The target is an archaeal Roadblock/LAMTOR2 domain-containing protein. Its site is a helical surface with an adjoining loop, covered by two helices of an 87-residue minibinder. All structures and binding effects here are model predictions, so experiments might show something different.

Target sequence: MQKTPSQKWTERIAQYRMKCQNIMELSKSIRYVGLINEYGRTLTGIFRPGLNVLLSNEPARNEFFLVSTMLAMRSKASLAIGNMDSAVLRHDRVTIIVFQRKEGIYYISVNKIVAPDAVNKIIAKIKKII

Starting binder: SEIEDLKVYAQGTKNLLRFLRAKGVNPRTVKTLAELSKLVVDEQVDKLIKKVKENGGPQSDIDDLLRIRKEFIDDVNEFIKKVEGDI

This is the structural model for those sequences.
């Protein structure tokens, strides 16, 4: 008996969530791991327990829209510099790491990492999971 | 649904374009971003129509997607005409 579209979707989301959990376990410095679709909607996301959420619902939706739009528009500008591997946005309180994949955009928030080497090591480990 | 996600994305894109124009961003830049947004949404619709067909979804979903694309392109083209008046 063939699985319904709804059952197939639920299984895919569970697989994505397992990847997000594996990413979360890479470092205690990781605050949030999410998979965002190309429209900026969260498909699944995991917050580290006990941390204050820095973005509320509306600012988070705006952030994900801006990230998804940045990626989409850059790909259409016919840049000769190749496909994006990863993007890193360093803020005062967090570093945001973004990966574009077929299933969507992986959005990872890392707290207070000041050393680029630690960010690069986390990036390398994430690439092995996604 | 991803069709609803696309509707929200398309509206958000139009809101962003209007915001940039209102903030006084270089009108040639605003026009370029509007043109790129048409390419983005066109590709999103094509991909989603493909997914609907692959999953055996109804023709009414495909018709909705075609209507969303038409309305978005028409709205952005009208917006571009206004921006061209700023140049």
């Amino acid at each position: 008996m063939q699985k319904t579209p709804s059952q197939k979707w639920t299984e895919r989301i569970a697989q994505y969530r397992m990847k997000c959990q594996n990413i979360m376990e890479l470092s205690k410095s990781i605050r949030y791991v999410g998979l965002i679709n190309e429209y900026g909607r969260t498909l699944t996301g995991i917050f580290r327990p006990g941390l204050n959420v820095l973005l509320s619902n509306e600012p988070a939706r705006n952030e994900f829209f801006l990230v998804s739009t940045m990626l989409a528009m850059r790909s259409k500008a016919s840049l000769a510099i190749g496909n994006m591997d990863s993007a890193v946005l360093r803020h005062d309180r967090v570093t945001i790491i973004v990966f574009q994949r077929k299933e969507g955009i992986y959005y990872i928030s890392v707290n207070k990492i000041v050393a680029p080497d630690a960010v690069n090591k986390i990036i390398a480990k994430i690439k092995k999971i996604i | 649904s991803e069709i609803e996600d696309l509707k929200v994305y398309a509206q958000g894109t139009k809101n962003l374009l209007r915001f940039l124009r209102a903030k006084g961003v270089n009108p040639r830049t605003v026009k370029t971003l509007a043109e790129l947004s048409k390419l983005v949404v066109d590709e999103q619709v094509d991909k989603l129509i493909k997914k609907v067909k692959e999953n055996g979804g109804p023709q009414s979903d495909i018709d909705d997607l075609l209507r969303i694309r038409k309305e978005f392109i028409d709205d952005v083209n009208e917006f571009i005409k206004k921006v061209e008046g700023d140049i």

At the start, binder helix 1 lies against target Asn37, Tyr39 and Arg41 in the loop, and target Phe65 and Thr69 on the helical surface. Binder helix 2 runs from around target Lys76 back to target Glu38. All changes are in the binder.

## Mutant 1

In p.Asp5Thr + p.Leu33Tyr + p.Asn55Asp, the outgoing Asp5 hydrogen-bonds to target Asn37, rests against Tyr39 and pairs with Arg41. Binder Leu33 and Asn55 only graze the target. The mutant is predicted to bind less strongly than the starting design. It cannot be placed reliably, so lost Asp5 interactions are only a plausible cause.

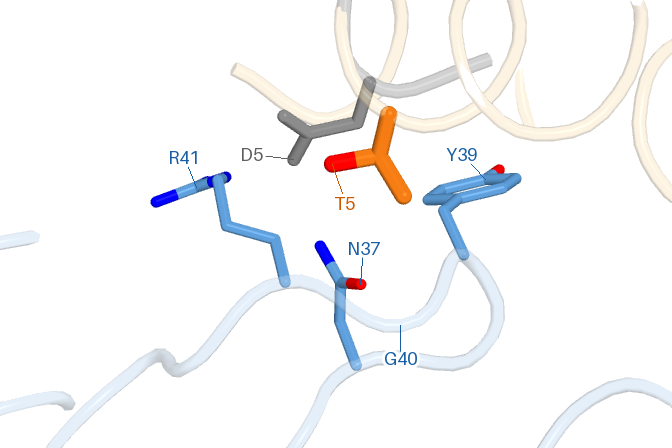
The p.Asp5Thr change, overlaid on the earlier pose, with the old side chain gray, the new one orange, and target Asn37, Tyr39 and Arg41 blue. Only one of the repeated predictions is pictured each time, with dashes for its possible hydrogen bonds; only those that persist from model to model count as bonds in the text.

## Mutant 2

With p.Leu33Asp + p.Leu36Phe, helix 2 exchanges one leucine brushing target Met73 and another lying against target Lys76 and Ala77. This likely disfavors complex formation. No dependable pose emerges to show which change is responsible.

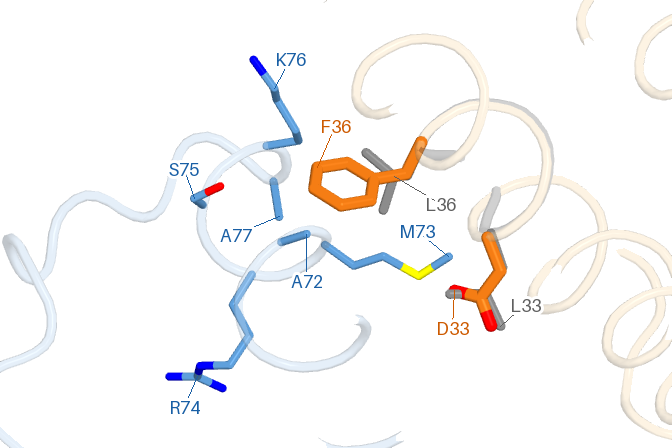
The p.Leu33Asp + p.Leu36Phe changes, overlaid on the earlier pose near target Met73, Lys76 and Ala77.

## Mutant 3

Of the residues replaced in p.Gln44Met + p.Val45Ala + p.Asp63Glu, only Gln44 steadily touches the target, at Tyr39. The computed outcome is positive for binding, and this becomes the running best. Met44 lies against target Glu38 and Tyr39, and binder Glu2 now reaches that tyrosine too. Methionine may cover the ring better than a polar amide, though its effect is not isolated.

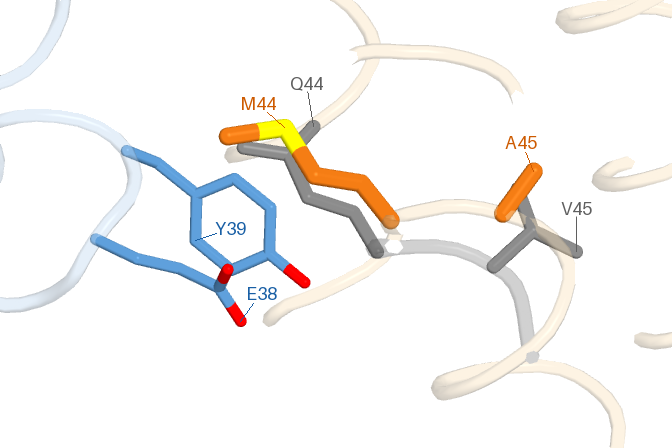
The p.Gln44Met + p.Val45Ala changes with target Glu38 and Tyr39.

## Mutant 4

Next, p.Leu17Phe + p.Leu48Val replaces Leu17, which has no lasting target contact, and Leu48, which skims target Tyr39. Predicted binding is weaker than for the running best. Phe17 reaches target Met73 and Val48 still skims the tyrosine, so the contacts do not explain the loss.

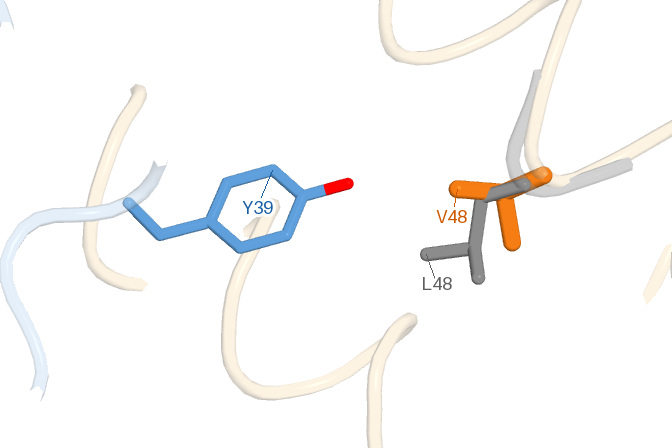
The p.Leu48Val change beside target Tyr39.

## Mutant 5

In p.Gly12Arg + p.Leu39Glu, the old glycine just reaches target Phe65 and the leucine leans on target Lys76. The pair likely favors complex formation and is carried forward. Arg12 bridges to target Glu58 and lies along Phe65 and Arg61, despite the latter's like charge. Binder Glu39 hardly meets the lysine, so the arginine's reach seems the likelier benefit.

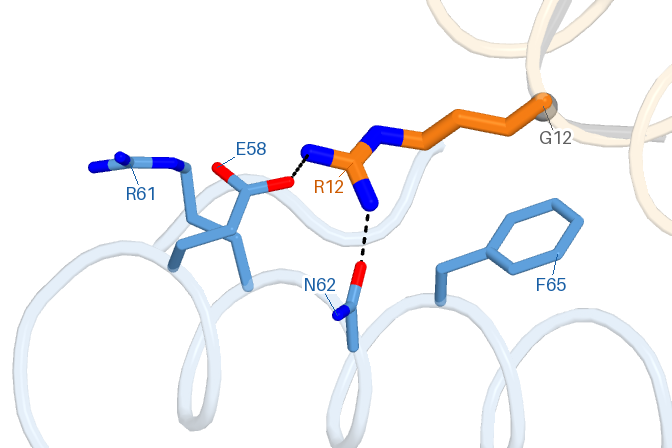
The p.Gly12Arg change among target Glu58, Arg61, Asn62 and Phe65.

## Mutant 6

For p.Thr29Leu + p.Lys47Arg, Thr29 has no steady target partner, while Lys47 pairs with target Glu38. Computed binding improves, and both changes stay. Arg47 retains the salt bridge and Leu29 remains unengaged. Elsewhere, binder Leu36 gains target Met73, and binder Glu39 bridges to target Lys76, suggesting that helix 2 settles more snugly.

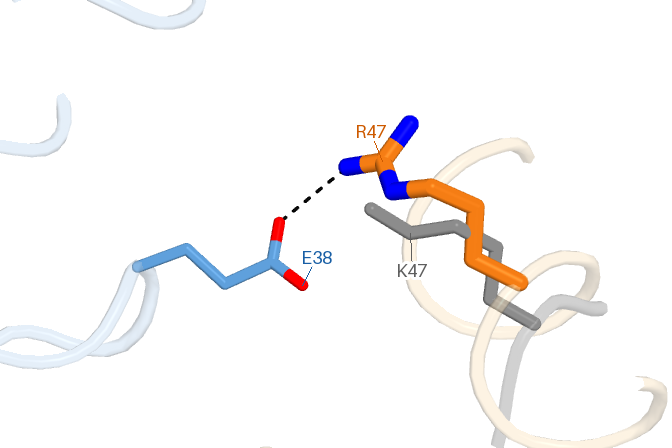
The p.Lys47Arg change opposite target Glu38.

## Mutant 7

In p.Val40Ile + p.Glu43Tyr + p.Met44Tyr, the valine touches target Ala72, the glutamate pairs with target Lys76, and the methionine covers target Glu38 and Tyr39. The mutant is expected to bind less strongly than the running best. Ile40 adds target Met73 and Tyr44 keeps the methionine's partners, but Tyr43 disengages. The lost salt bridge may outweigh the added packing.

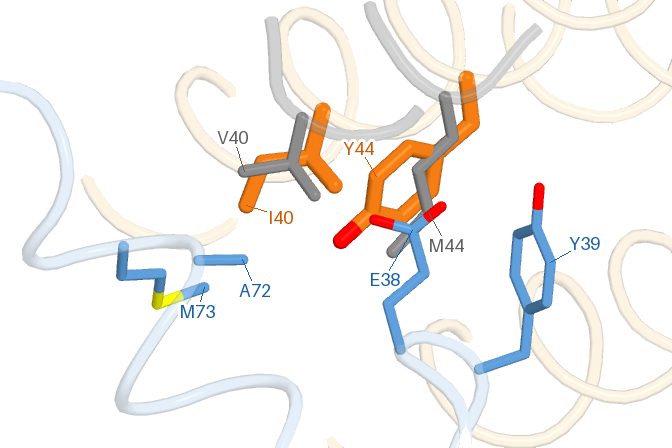
The p.Val40Ile + p.Met44Tyr changes with target Glu38, Tyr39, Ala72 and Met73.

## Mutant 8

The set p.Asp5Ser + p.Leu6Ile + p.Glu43Asp alters Asp5 at the target loop, Leu6 against target Tyr39, and Glu43 opposite target Lys76. It likely disfavors complex formation strongly. Ile6 and Asp43 keep those partners. Ser5 hydrogen-bonds to target Arg41 but loses the salt bridge and the bond to target Asn37, and binder Glu39 loses its bridge too. Diminished charge pairing is a reasonable explanation.

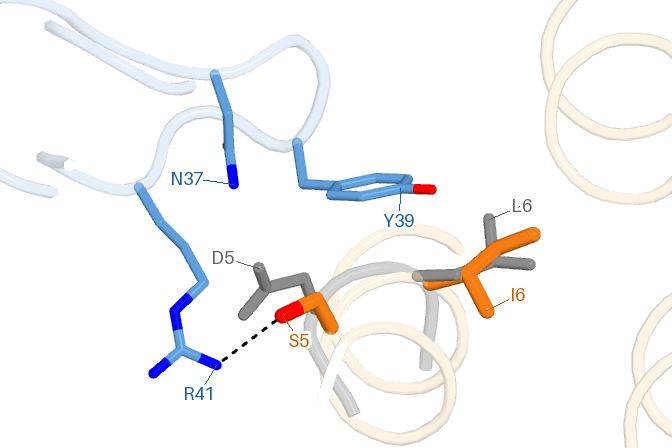
The p.Asp5Ser + p.Leu6Ile changes near target Asn37, Tyr39 and Arg41.

## Mutant 9

Among the residues replaced by p.Val8Glu + p.Leu36Met + p.Asp64Glu, only Leu36 has a steady partner, target Met73. The modelled outcome is positive for binding, giving a new running best. Met36 keeps that contact, Glu64 makes none, and Glu8 bridges to both target Arg41 and Arg61. A carboxylate between two arginines is the most evident gain, although the other changes could contribute.

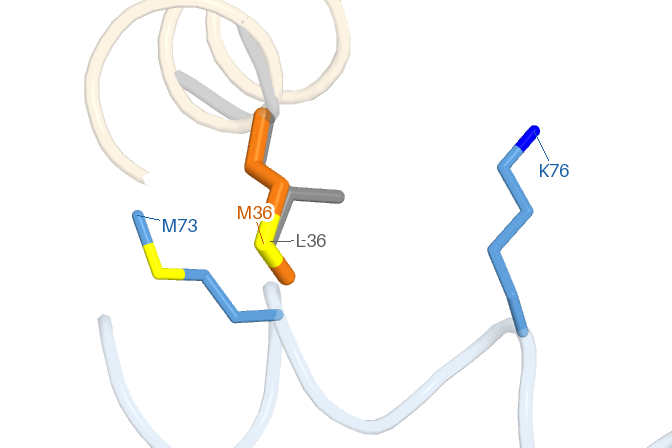
The p.Leu36Met change beside target Met73 and Lys76.

## Mutant 10

With p.Glu8Ala + p.Met44Glu + p.Leu48Phe, the binder exchanges that bridging glutamate, the methionine over target Glu38 and Tyr39, and the leucine at the tyrosine's edge. Predicted binding is far weaker than for the running best. The pose is uncertain, but removing two salt bridges and placing an acid beside target Glu38 could both hurt.

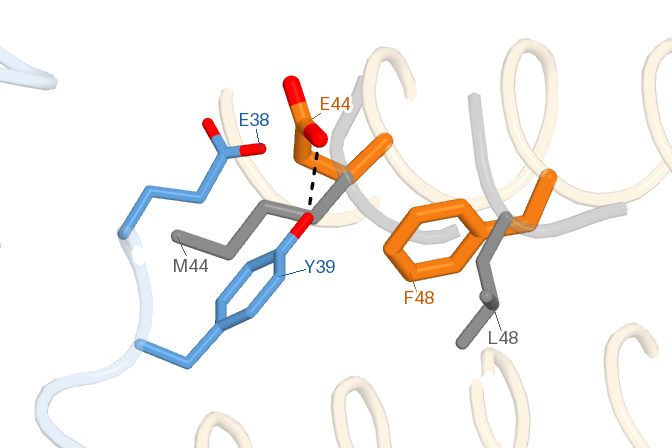
The p.Met44Glu + p.Leu48Phe changes with target Glu38 and Tyr39.

## Mutant 11

In p.Asp5Gly + p.Arg47Lys, the aspartate holds target Asn37, Tyr39 and Arg41, and the arginine pairs with target Glu38. The combination likely disfavors complex formation by a wide margin. Lys47 preserves the salt bridge, whereas Gly5 scarcely reaches the loop. Glycine offers no side chain and may also loosen the helix.

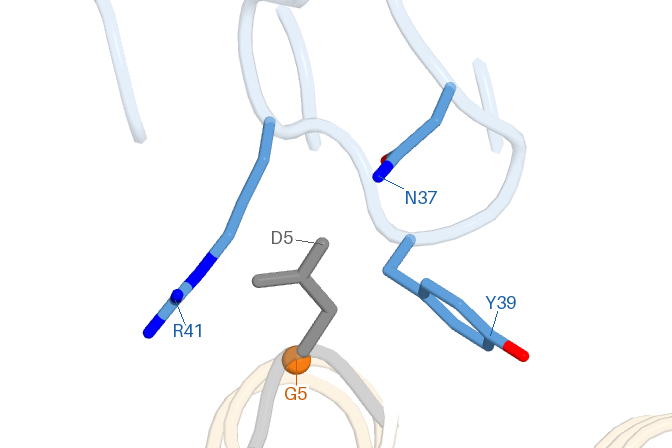
The p.Asp5Gly change facing target Asn37, Tyr39 and Arg41.

## Mutant 12

The pair p.Tyr9Gln + p.Leu48Phe replaces peripheral Leu48 along with Tyr9, which nestles against target Tyr39 and Phe65 and hydrogen-bonds to Thr69. The computed effect on binding is strongly negative. No trustworthy pose remains, though losing a ring that spans the target's loop and helix is a plausible cause.

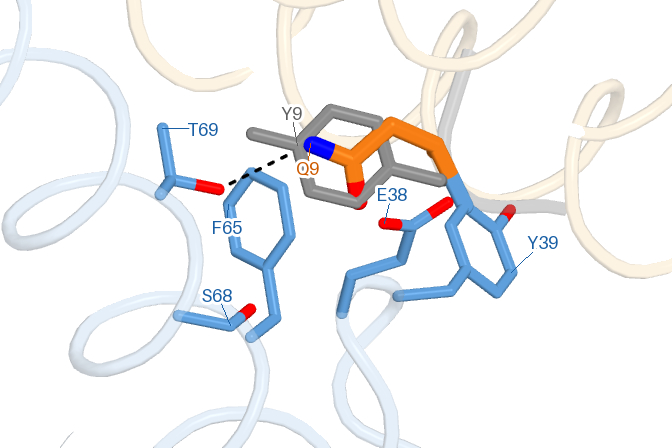
The p.Tyr9Gln change among target Tyr39, Phe65 and Thr69.

## Mutant 13

In p.Leu6Phe + p.Tyr9Arg, both outgoing residues touch target Tyr39, and Tyr9 also engages target Phe65 and Thr69. The mutant is predicted to bind much less strongly than the running best. Yet both replacements keep their partners, and Arg9 adds hydrogen bonds to target Ser68 and the Glu38 backbone. Contacts alone do not explain this; burying a charge may cost more than those bonds return.

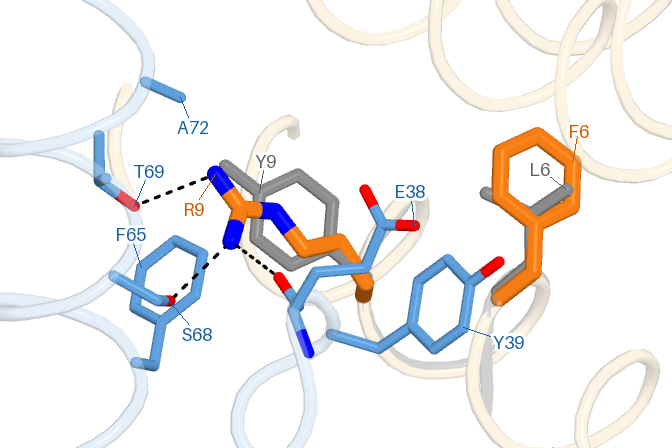
The p.Leu6Phe + p.Tyr9Arg changes with target Glu38, Tyr39, Phe65, Ser68 and Thr69.

## Mutant 14

In p.Glu8Lys + p.Arg12His + p.Leu16Glu, the glutamate pairs with two target arginines, the arginine bridges to target Glu58, and the leucine touches target Phe65. Together they likely disfavor complex formation. Lys8 disengages, His12 hydrogen-bonds to target Asn62, and both His12 and Glu16 meet the phenylalanine. Three lost salt bridges probably account for the decline.

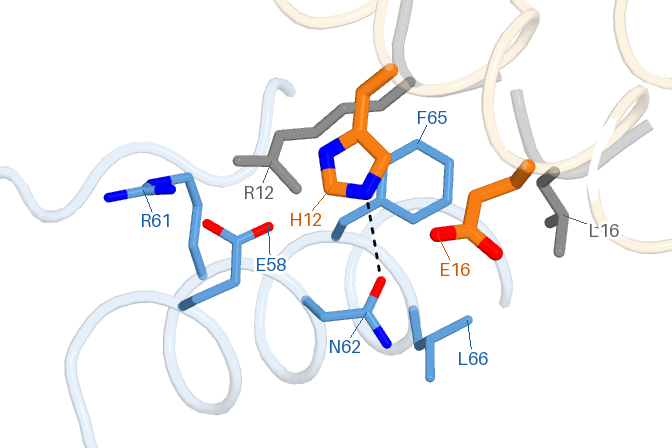
The p.Arg12His + p.Leu16Glu changes near target Glu58, Arg61, Asn62 and Phe65.

## Mutant 15

With p.Glu8Gln + p.Met44Glu, an amide replaces the partner of target Arg41 and Arg61, and an acid replaces the methionine on target Glu38 and Tyr39. Computed binding falls far below the running best. The binder has no reliable placement, as in mutant 10, which likewise neutralizes position 8 and acidifies position 44. The two effects cannot be separated.

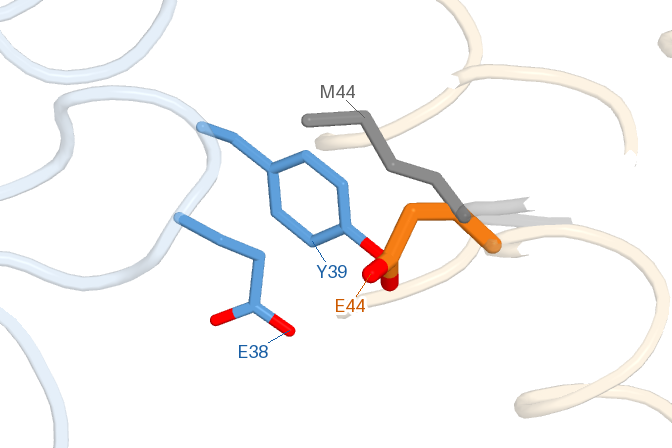
The p.Met44Glu change beside target Glu38 and Tyr39.

## Mutant 16

The pair p.Arg12Ala + p.Arg47Lys replaces arginines bridging to target Glu58 and Glu38, respectively. The mutant is expected to bind far more weakly than the running best. Lys47 keeps its bridge, while Ala12 retains only target Phe65. Lost reach at position 12 seems the likelier cause, though lysine may also contribute.

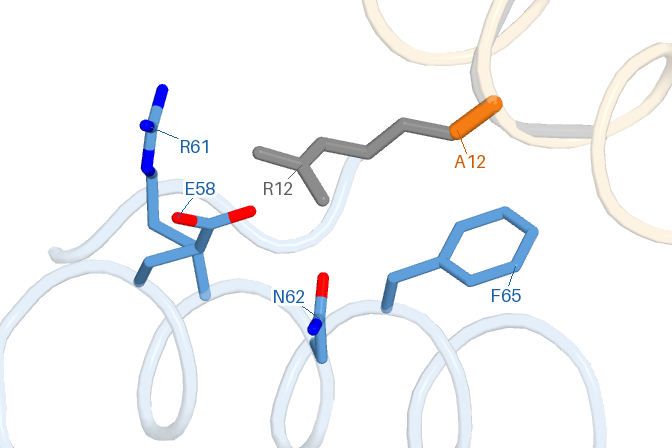
The p.Arg12Ala change with target Glu58, Arg61 and Phe65.

## Mutant 17

In p.Tyr9His + p.Arg12Gln, both old residues lie against target Phe65, the tyrosine also bonding to target Thr69 and the arginine to target Glu58. This likely disfavors complex formation markedly. Both replacements still touch the phenylalanine, and His9 hydrogen-bonds to the target Tyr39 backbone. However, the Thr69 and Glu58 links vanish, as does binder Glu8's bridge to target Arg61, suggesting that these helix 1 contacts support one another.

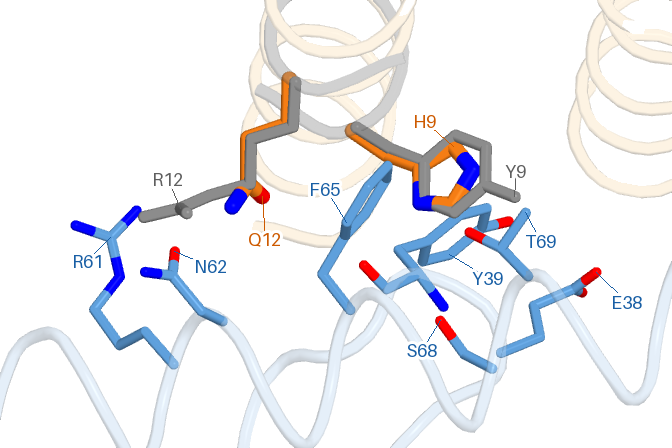
The p.Tyr9His + p.Arg12Gln changes among target Tyr39, Arg61, Phe65 and Thr69.

## What the target wants

The best design is mutant 9, which accumulates the changes of mutants 3, 5, 6 and 9. It has a confidently modelled interface and is predicted to bind far better than the start.

Final binder: SEIEDLKEYAQRTKNLLRFLRAKGVNPRLVKTLAEMSKEVVDEMADRLIKKVKENGGPQSDIEELLRIRKEFIDDVNEFIKKVEGDI

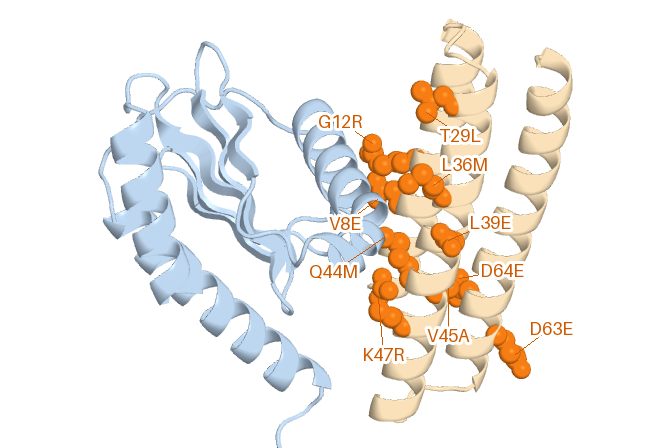
The final complex, with the target pale blue, the binder pale orange and side chains differing from the start as orange spheres.

On binder helix 1, the predictions favor tyrosine at 9 against target Tyr39, Phe65 and Thr69, flanked by leucines at 6 and 16. Around this core they favor complementary charges: aspartate at 5 for target Asn37 and Arg41, glutamate at 8 for target Arg41 and Arg61, and arginine at 12 for target Glu58.

On helix 2, they favor nonaromatic hydrophobic side chains: methionine at 36 on target Met73, valine at 40 on target Ala72, and methionine at 44 over target Glu38 and Tyr39. Glutamate at 39 and arginine at 47 pair with target Lys76 and Glu38, respectively.

Predicted binding suffers in mutants that remove the charges at 5, 8 or 12, replace Tyr9, put an acid at 44, or add aromatic rings to helix 2. Because changes always come in combination, these individual preferences remain inferences.